User: How does this minibinder sit on its target, a bacterial anti-sigma factor antagonist?

Target: MEFQIQKETAATVVAVIGRMDAVTAPEYEKKLAGMMDEGEKNFIIDFGKLDYISSAGLRALLMTGKRVKSLGGLMLLANIGGAVKDVFAISGFGTIFPMHDTVQSALGAAEE

Starting binder: NEEEEEEENSGFLFTKESIERKYKIAERVLKIFKEIKNGEGEESEGESEEERKIRKFLLQQDEEELEDFAEAIEDLKDFLKELLNQ

In silico complex, binder last:
């Protein structure tokens, strides 16, 4: 699993690449916790290159989102597709976090 | 007339009504999961079209993926309940 991090004025864009499962979810949690420890609280999570998400990945997303909310920040999701989109649609997970088709749409929402 | 015009959607803005709907979805998923886990692949009496779609999706998963998914839905349900209590 890899990350591509790009800081924008309104939010930090975190692209998660590969798989988000029990082996890799702790790395995601540590990465976001580090950024939040440094004072960042507005995030866009880009799933455009994510091939798979498991229960551990969904839980990690929920836990980090809860911390972001507790800091008064926002977490937006972008580029959800394929099998990952089906998981979010059936579970209702996507509707907790606002979903956007593109990172640019999410950046527009974050600038409000 | 039951749907109110929503305010601007700018992040974590959830109405109590929308949280309750998401909670009900999570409950339905877990109910169907328990039926499948107990070897009951049969439709429940009075099952809605939405519930049939959930059952079909869950039956496509292997047992390990199904268990993982149910655990995640349990966590989601707990989170939604916390939001309702605030």

Advisor: The binder's third helix lays Phe69, Ile73, Leu76 and Phe79 across a largely hydrophobic target surface including Leu62, Ile90, Phe93 and Ile96. Binder Asp75 and Glu82 form salt bridges with target Arg59 and Lys66, while its second helix and loop residue Phe12 add packing. All structures and binding effects here are a prediction model's presumably reasonable guesses, not measurements.

User: What does p.Glu17Lys + p.Phe79His do to the binder?

Advisor: It is predicted to be harmless, without displacing the starting design as the baseline. Position 17 has no steady contact either way, and His79 gives up phenylalanine's packing against target Leu62, Lys66 and Ile96. The pose shifts, and new contacts, such as binder Lys22 on target Ile96, may compensate.

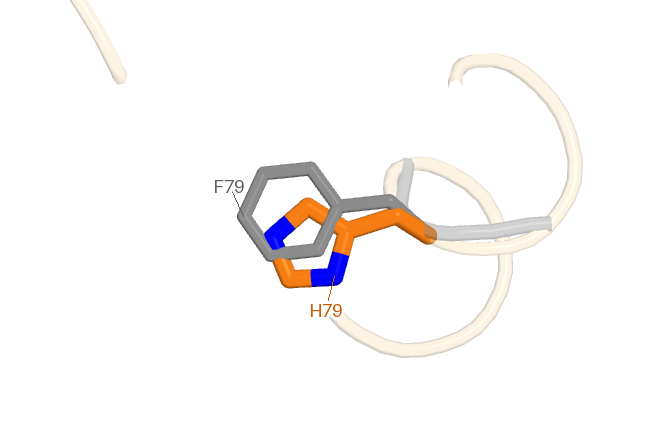
Close-up of p.Phe79His, old side chain gray and new orange, with no target residues (otherwise blue) near enough to draw. Throughout, dashed lines are the polar contacts of just the one model drawn; the description keeps to bonds found in a majority of the models.

User: And p.Asp68Pro + p.Ala72Ser + p.Ile73Val?

Advisor: This variant is predicted to diminish binding, and no reliable pose emerges. In the baseline, Asp68 and Ala72 meet target Ser55, while Ile73 covers target Ser91 and Phe93. Proline may disrupt the third helix, though the other mutations could also contribute.

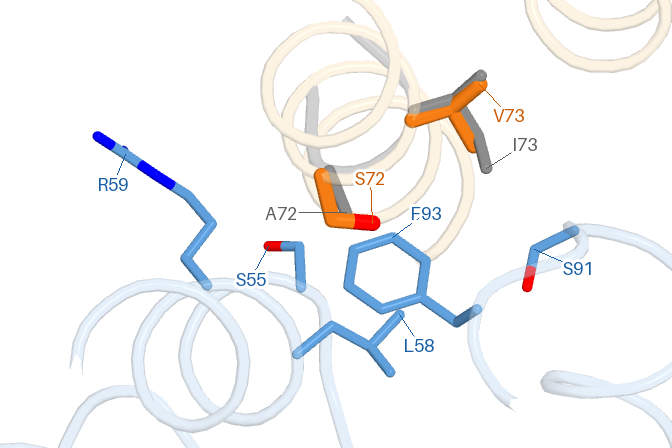
p.Ala72Ser + p.Ile73Val overlaid near target Ser55, Leu58 and Phe93.

User: What about p.Phe12Val + p.Leu76Met + p.Phe79Met + p.Glu82Gln?

Advisor: These are predicted to be harmful, leaving the placement uncertain. Phe12 normally rests on target Val68 and Lys69, and Leu76 and Phe79 on target Ile96. Reshaping them together while neutralizing Glu82 may remove too much support.

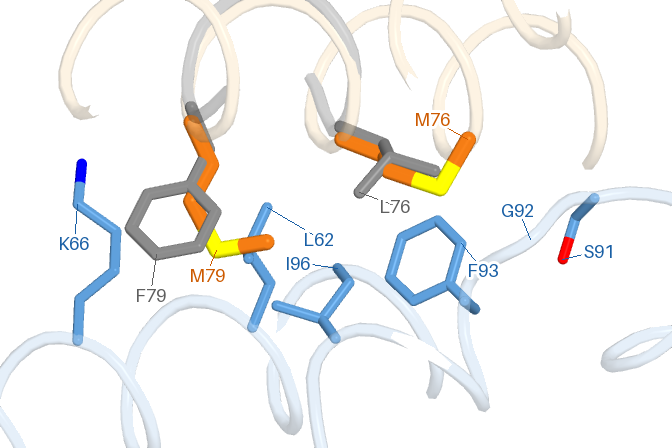
p.Leu76Met + p.Phe79Met overlaid near target Leu62, Phe93 and Ile96.

User: How does p.Ile73Ser + p.Asp75Glu + p.Leu76Ala + p.Glu82Leu fare?

Advisor: It is predicted to diminish binding, with no dependable pose. Serine and alanine probably cannot cover target Phe93 as Ile73 and Leu76 do, but the salt-bridging positions change too.

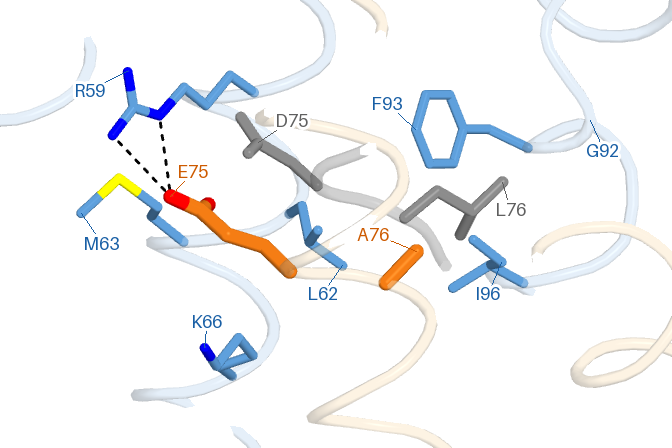
p.Leu76Ala + p.Asp75Glu beside target Arg59, Phe93 and Ile96.

User: And p.Gly11Val + p.Phe12Trp + p.Phe79Glu + p.Leu83Gly?

Advisor: The combination is predicted to be harmless, so the baseline stays. In a shifted pose, Val11 reaches target Leu74, and Trp12 trades target Val68 for Phe97 and Pro98. Glu79 swaps hydrophobic packing for a salt bridge to target Lys69, which position 83 no longer touches. Gains and losses seem to cancel.

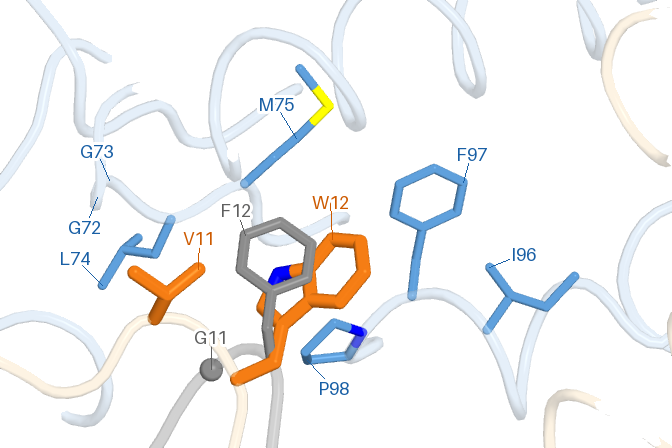
p.Phe12Trp + p.Gly11Val beside target Leu74, Phe97 and Pro98.

User: What happens with p.Phe14Leu + p.Phe57Trp + p.Glu82Ala?

Advisor: This is predicted to leave binding about unchanged and is not carried forward. Leu14 grazes target Ile96, and Trp57 keeps target Ile90 but loses Val87. Ala82 forfeits the salt bridge to target Lys66, suggesting that this pairing is dispensable.

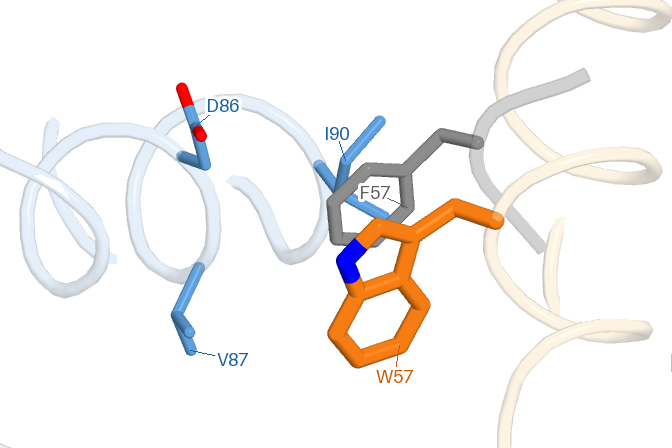
p.Phe57Trp beside target Asp86, Val87 and Ile90.

User: And p.Phe57Tyr + p.Phe79His?

Advisor: The pair is predicted to be harmful, and its pose is unreliable. Both mutations add polarity where phenylalanines cover hydrophobic target residues, including Ile90 and Leu62. Since His79 was tolerated earlier, it is unlikely to be the whole explanation.

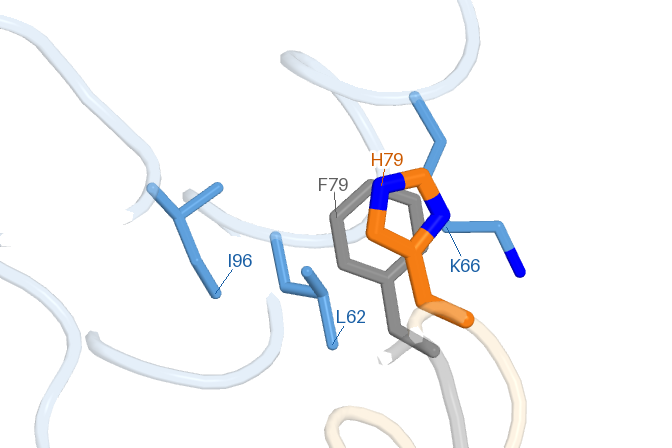
p.Phe79His beside target Leu62, Lys66 and Ile96.

User: What about p.Asp68Asn + p.Ala72His?

Advisor: This is predicted to diminish binding, with no trustworthy placement. Asp68's hydrogen bond to target Ser55 uses its backbone, which asparagine retains. Ala72 sits against target Ser55 and Leu58, so a bulky histidine plausibly crowds the interface.

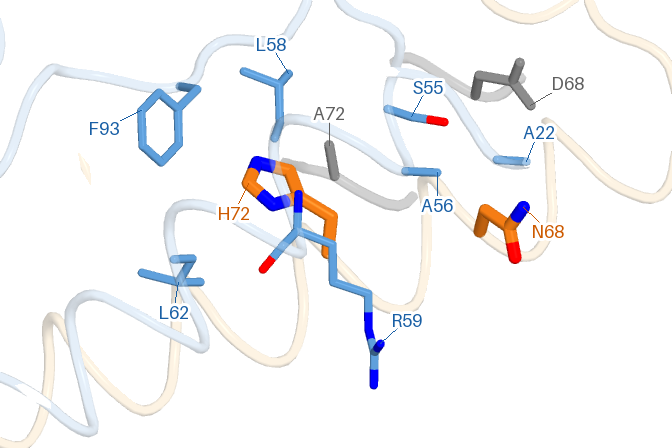
p.Ala72His + p.Asp68Asn beside target Ser55, Leu58 and Arg59.

User: And p.Ser10Glu + p.Lys24Arg + p.Ile25Gln?

Advisor: These are predicted to be helpful, and the variant becomes the baseline. Glu10 and Arg24 have no steady target partners, and Gln25, like the isoleucine before it, only brushes target Ile90. Binder Ala72 gains target Phe93 while binder Phe69 loses target Val87, but the contacts do not clearly explain the improvement.

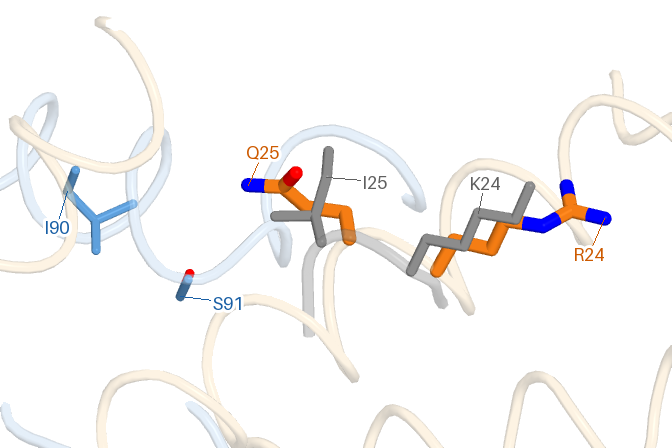
p.Ile25Gln + p.Lys24Arg near target Ile90 and Ser91.

User: What does p.Phe14Ala + p.Phe57Arg + p.Phe69Leu do?

Advisor: It is predicted to be harmless, and the baseline stands. Ala14 loses target Ile96, Arg57 retains only target Ile90, and position 69 moves from target Leu58 and Ser91 to Ile90. The pose shifts, with binder Leu58 also reaching target Ile90, perhaps offsetting the lost aromatic rings.

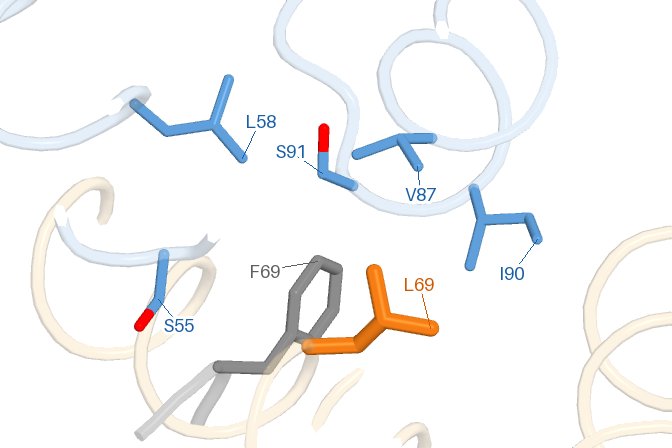
p.Phe69Leu beside target Leu58, Ile90 and Ser91.

User: And p.Gly11Leu + p.Val29Ile + p.Phe57Tyr + p.Asp68Met?

Advisor: This variant is predicted to boost binding and takes over as the baseline. Leu11 reaches target Leu74 where glycine had no steady contact, while Ile29 and Met68 turn glancing contacts into packing on target Ser91 and Ala56, respectively. Tyr57 holds target Ile90 but loses Val87. Added nonpolar surface may explain the gain, though no mutation is isolated.

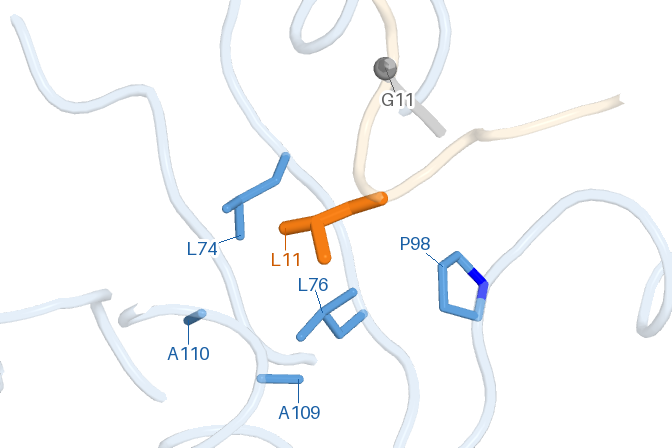
p.Gly11Leu near target Leu74, Leu76 and Pro98.

User: What about p.Ile19Leu + p.Ala70Gly?

Advisor: The pair is predicted to boost binding greatly, making this the baseline. Neither helical position steadily touches the target before or after. However, binder Asn9 now packs against target Leu76 and hydrogen-bonds to His100, while binder Leu11 moves from target Leu74 to Gly65. An indirect adjustment of the binder's fold may seat this loop better.

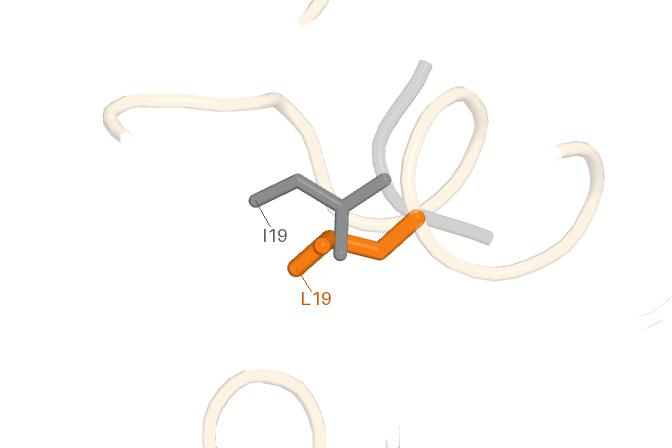
p.Ile19Leu, with no target residue near enough to draw.

User: And p.Tyr57Ser + p.Glu65Asp + p.Phe69Tyr + p.Leu76Ile?

Advisor: These are predicted to be very harmful, and no credible pose results. In the baseline, Tyr57 and Phe69 cover target Ile90, Glu65 hydrogen-bonds to target Ser55, and Leu76 meets target Phe93 and Ile96. Shorter, more polar or differently branched replacements could each disturb that fit.

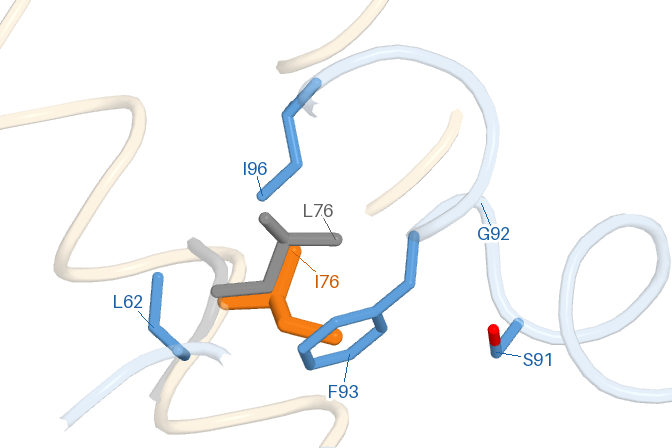
p.Leu76Ile overlaid near target Leu62, Phe93 and Ile96.

User: How does p.Ile54Val + p.Phe79His fare?

Advisor: It is predicted to diminish binding. Val54 still meets target Ile90, and His79 still meets target Leu62 and Lys66. The cost may lie in the binder's loop, where Asn9 loses target Leu76 and His100, and Leu11 leaves target Gly65.

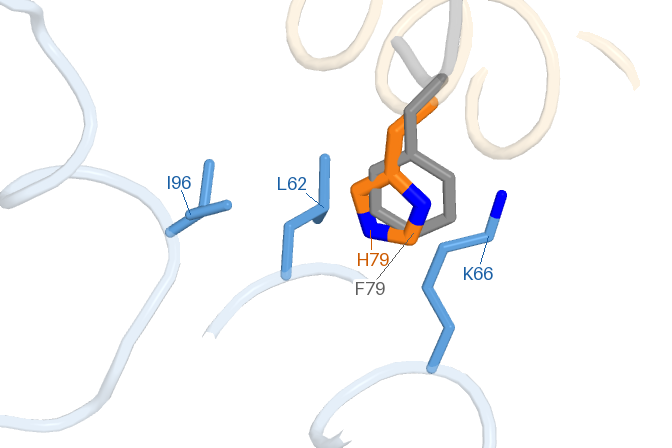
p.Phe79His beside target Leu62, Lys66 and Ile96.

User: And p.Glu8Arg + p.Phe14Trp + p.Phe69Ile + p.Glu71Arg?

Advisor: This is predicted to diminish binding sharply. Trp14 spreads from target Ile96 onto Lys66, Lys69 and Phe97, but the pose shifts and binder Asn9 loses its partners. Arg8 has no steady contact, and Ile69 only skims target Ile90. Arg71 loses glutamate's salt bridge to target Arg59 and may repel that residue.

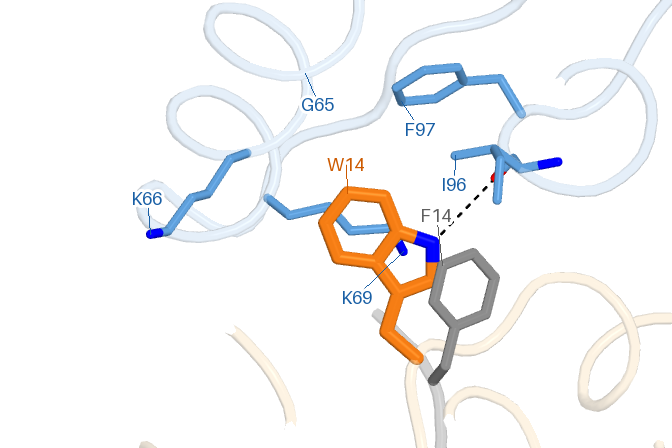
p.Phe14Trp beside target Lys66, Ile96 and Phe97.

User: What about p.Phe14Asp + p.Phe69Tyr?

Advisor: The pair is predicted to be strongly harmful, leaving the pose unresolved. Phe14 covers target Ile96, and Phe69 covers target Ile90 and Ser91. A charge or hydroxyl may be costly to bury there, but their effects cannot be separated.

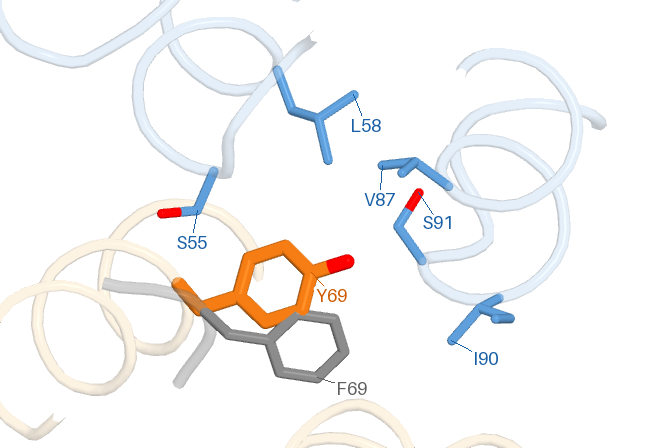
p.Phe69Tyr beside target Leu58, Ile90 and Ser91.

User: And p.Glu10Tyr + p.Phe12Tyr + p.Phe14Arg + p.Lys53Met?

Advisor: These are predicted to reduce binding severely. Tyr10, Tyr12 and Arg14 have no steady target contact, whereas Phe12 nestles among target Gly65, Lys66, Lys69, Ile96 and Phe97. Met53, like lysine, merely grazes target Ile90. The loop's lost grip probably explains the drop.

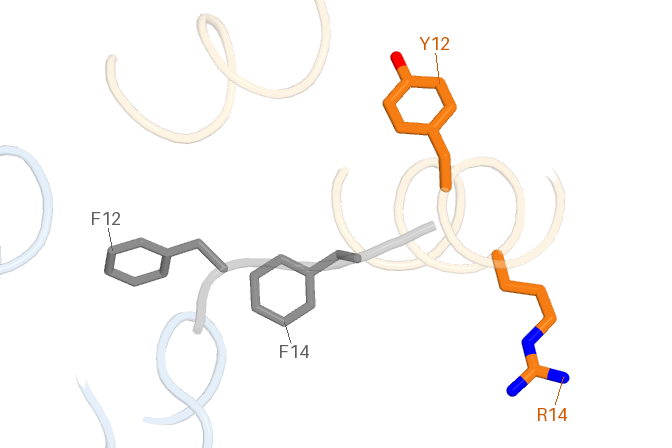
p.Phe12Tyr + p.Phe14Arg, with no target residue near enough to draw.

User: Which design comes out best?

Advisor: The baseline reached with p.Ile19Leu + p.Ala70Gly, which also carries p.Ser10Glu + p.Lys24Arg + p.Ile25Gln and p.Gly11Leu + p.Val29Ile + p.Phe57Tyr + p.Asp68Met. It is predicted to bind far better than the start, with a confidently modelled interface.

Final binder: NEEEEEEENELFLFTKESLERKYRQAERILKIFKEIKNGEGEESEGESEEERKIRKYLLQQDEEELEMFGEAIEDLKDFLKELLNQ

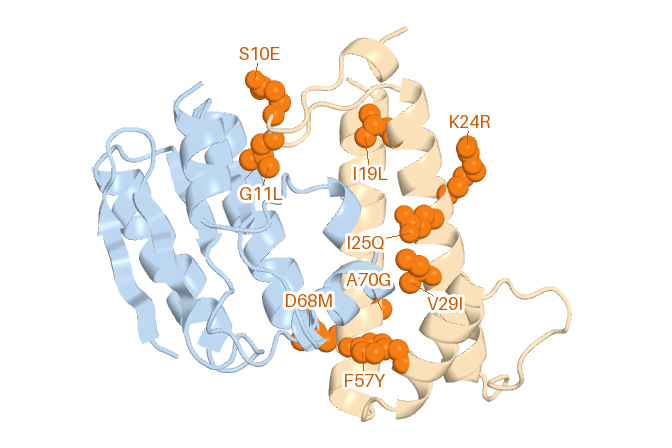
The final complex, target pale blue and binder pale orange, with mutated side chains as orange spheres.

User: So what does this target want from a binder?

Advisor: The predictions favor hydrophobic binder residues at 69, 73, 76 and 79 over target Ile90, Ser91, Phe93, Ile96 and Leu62, with a small Ala72 among them. Binder Ile54 and a large side chain at 57 also cover target Ile90, while Met68 lies on target Ala56. Acidic residues at 71 and 75 suit target Arg59, and Glu65 supplies hydrogen bonds to target Ser55. A seated loop is also favored, with polar Asn9 at target His100 and hydrophobic Leu11, Phe12 and Phe14 around target Lys69 and Ile96.

Because mutations come in groups, the cautions are tentative. The predictions argue against proline at 68, bulk at 72, shrinking 73 and 76 together, tyrosine at 69, positive charge at 71, and either charge at 14.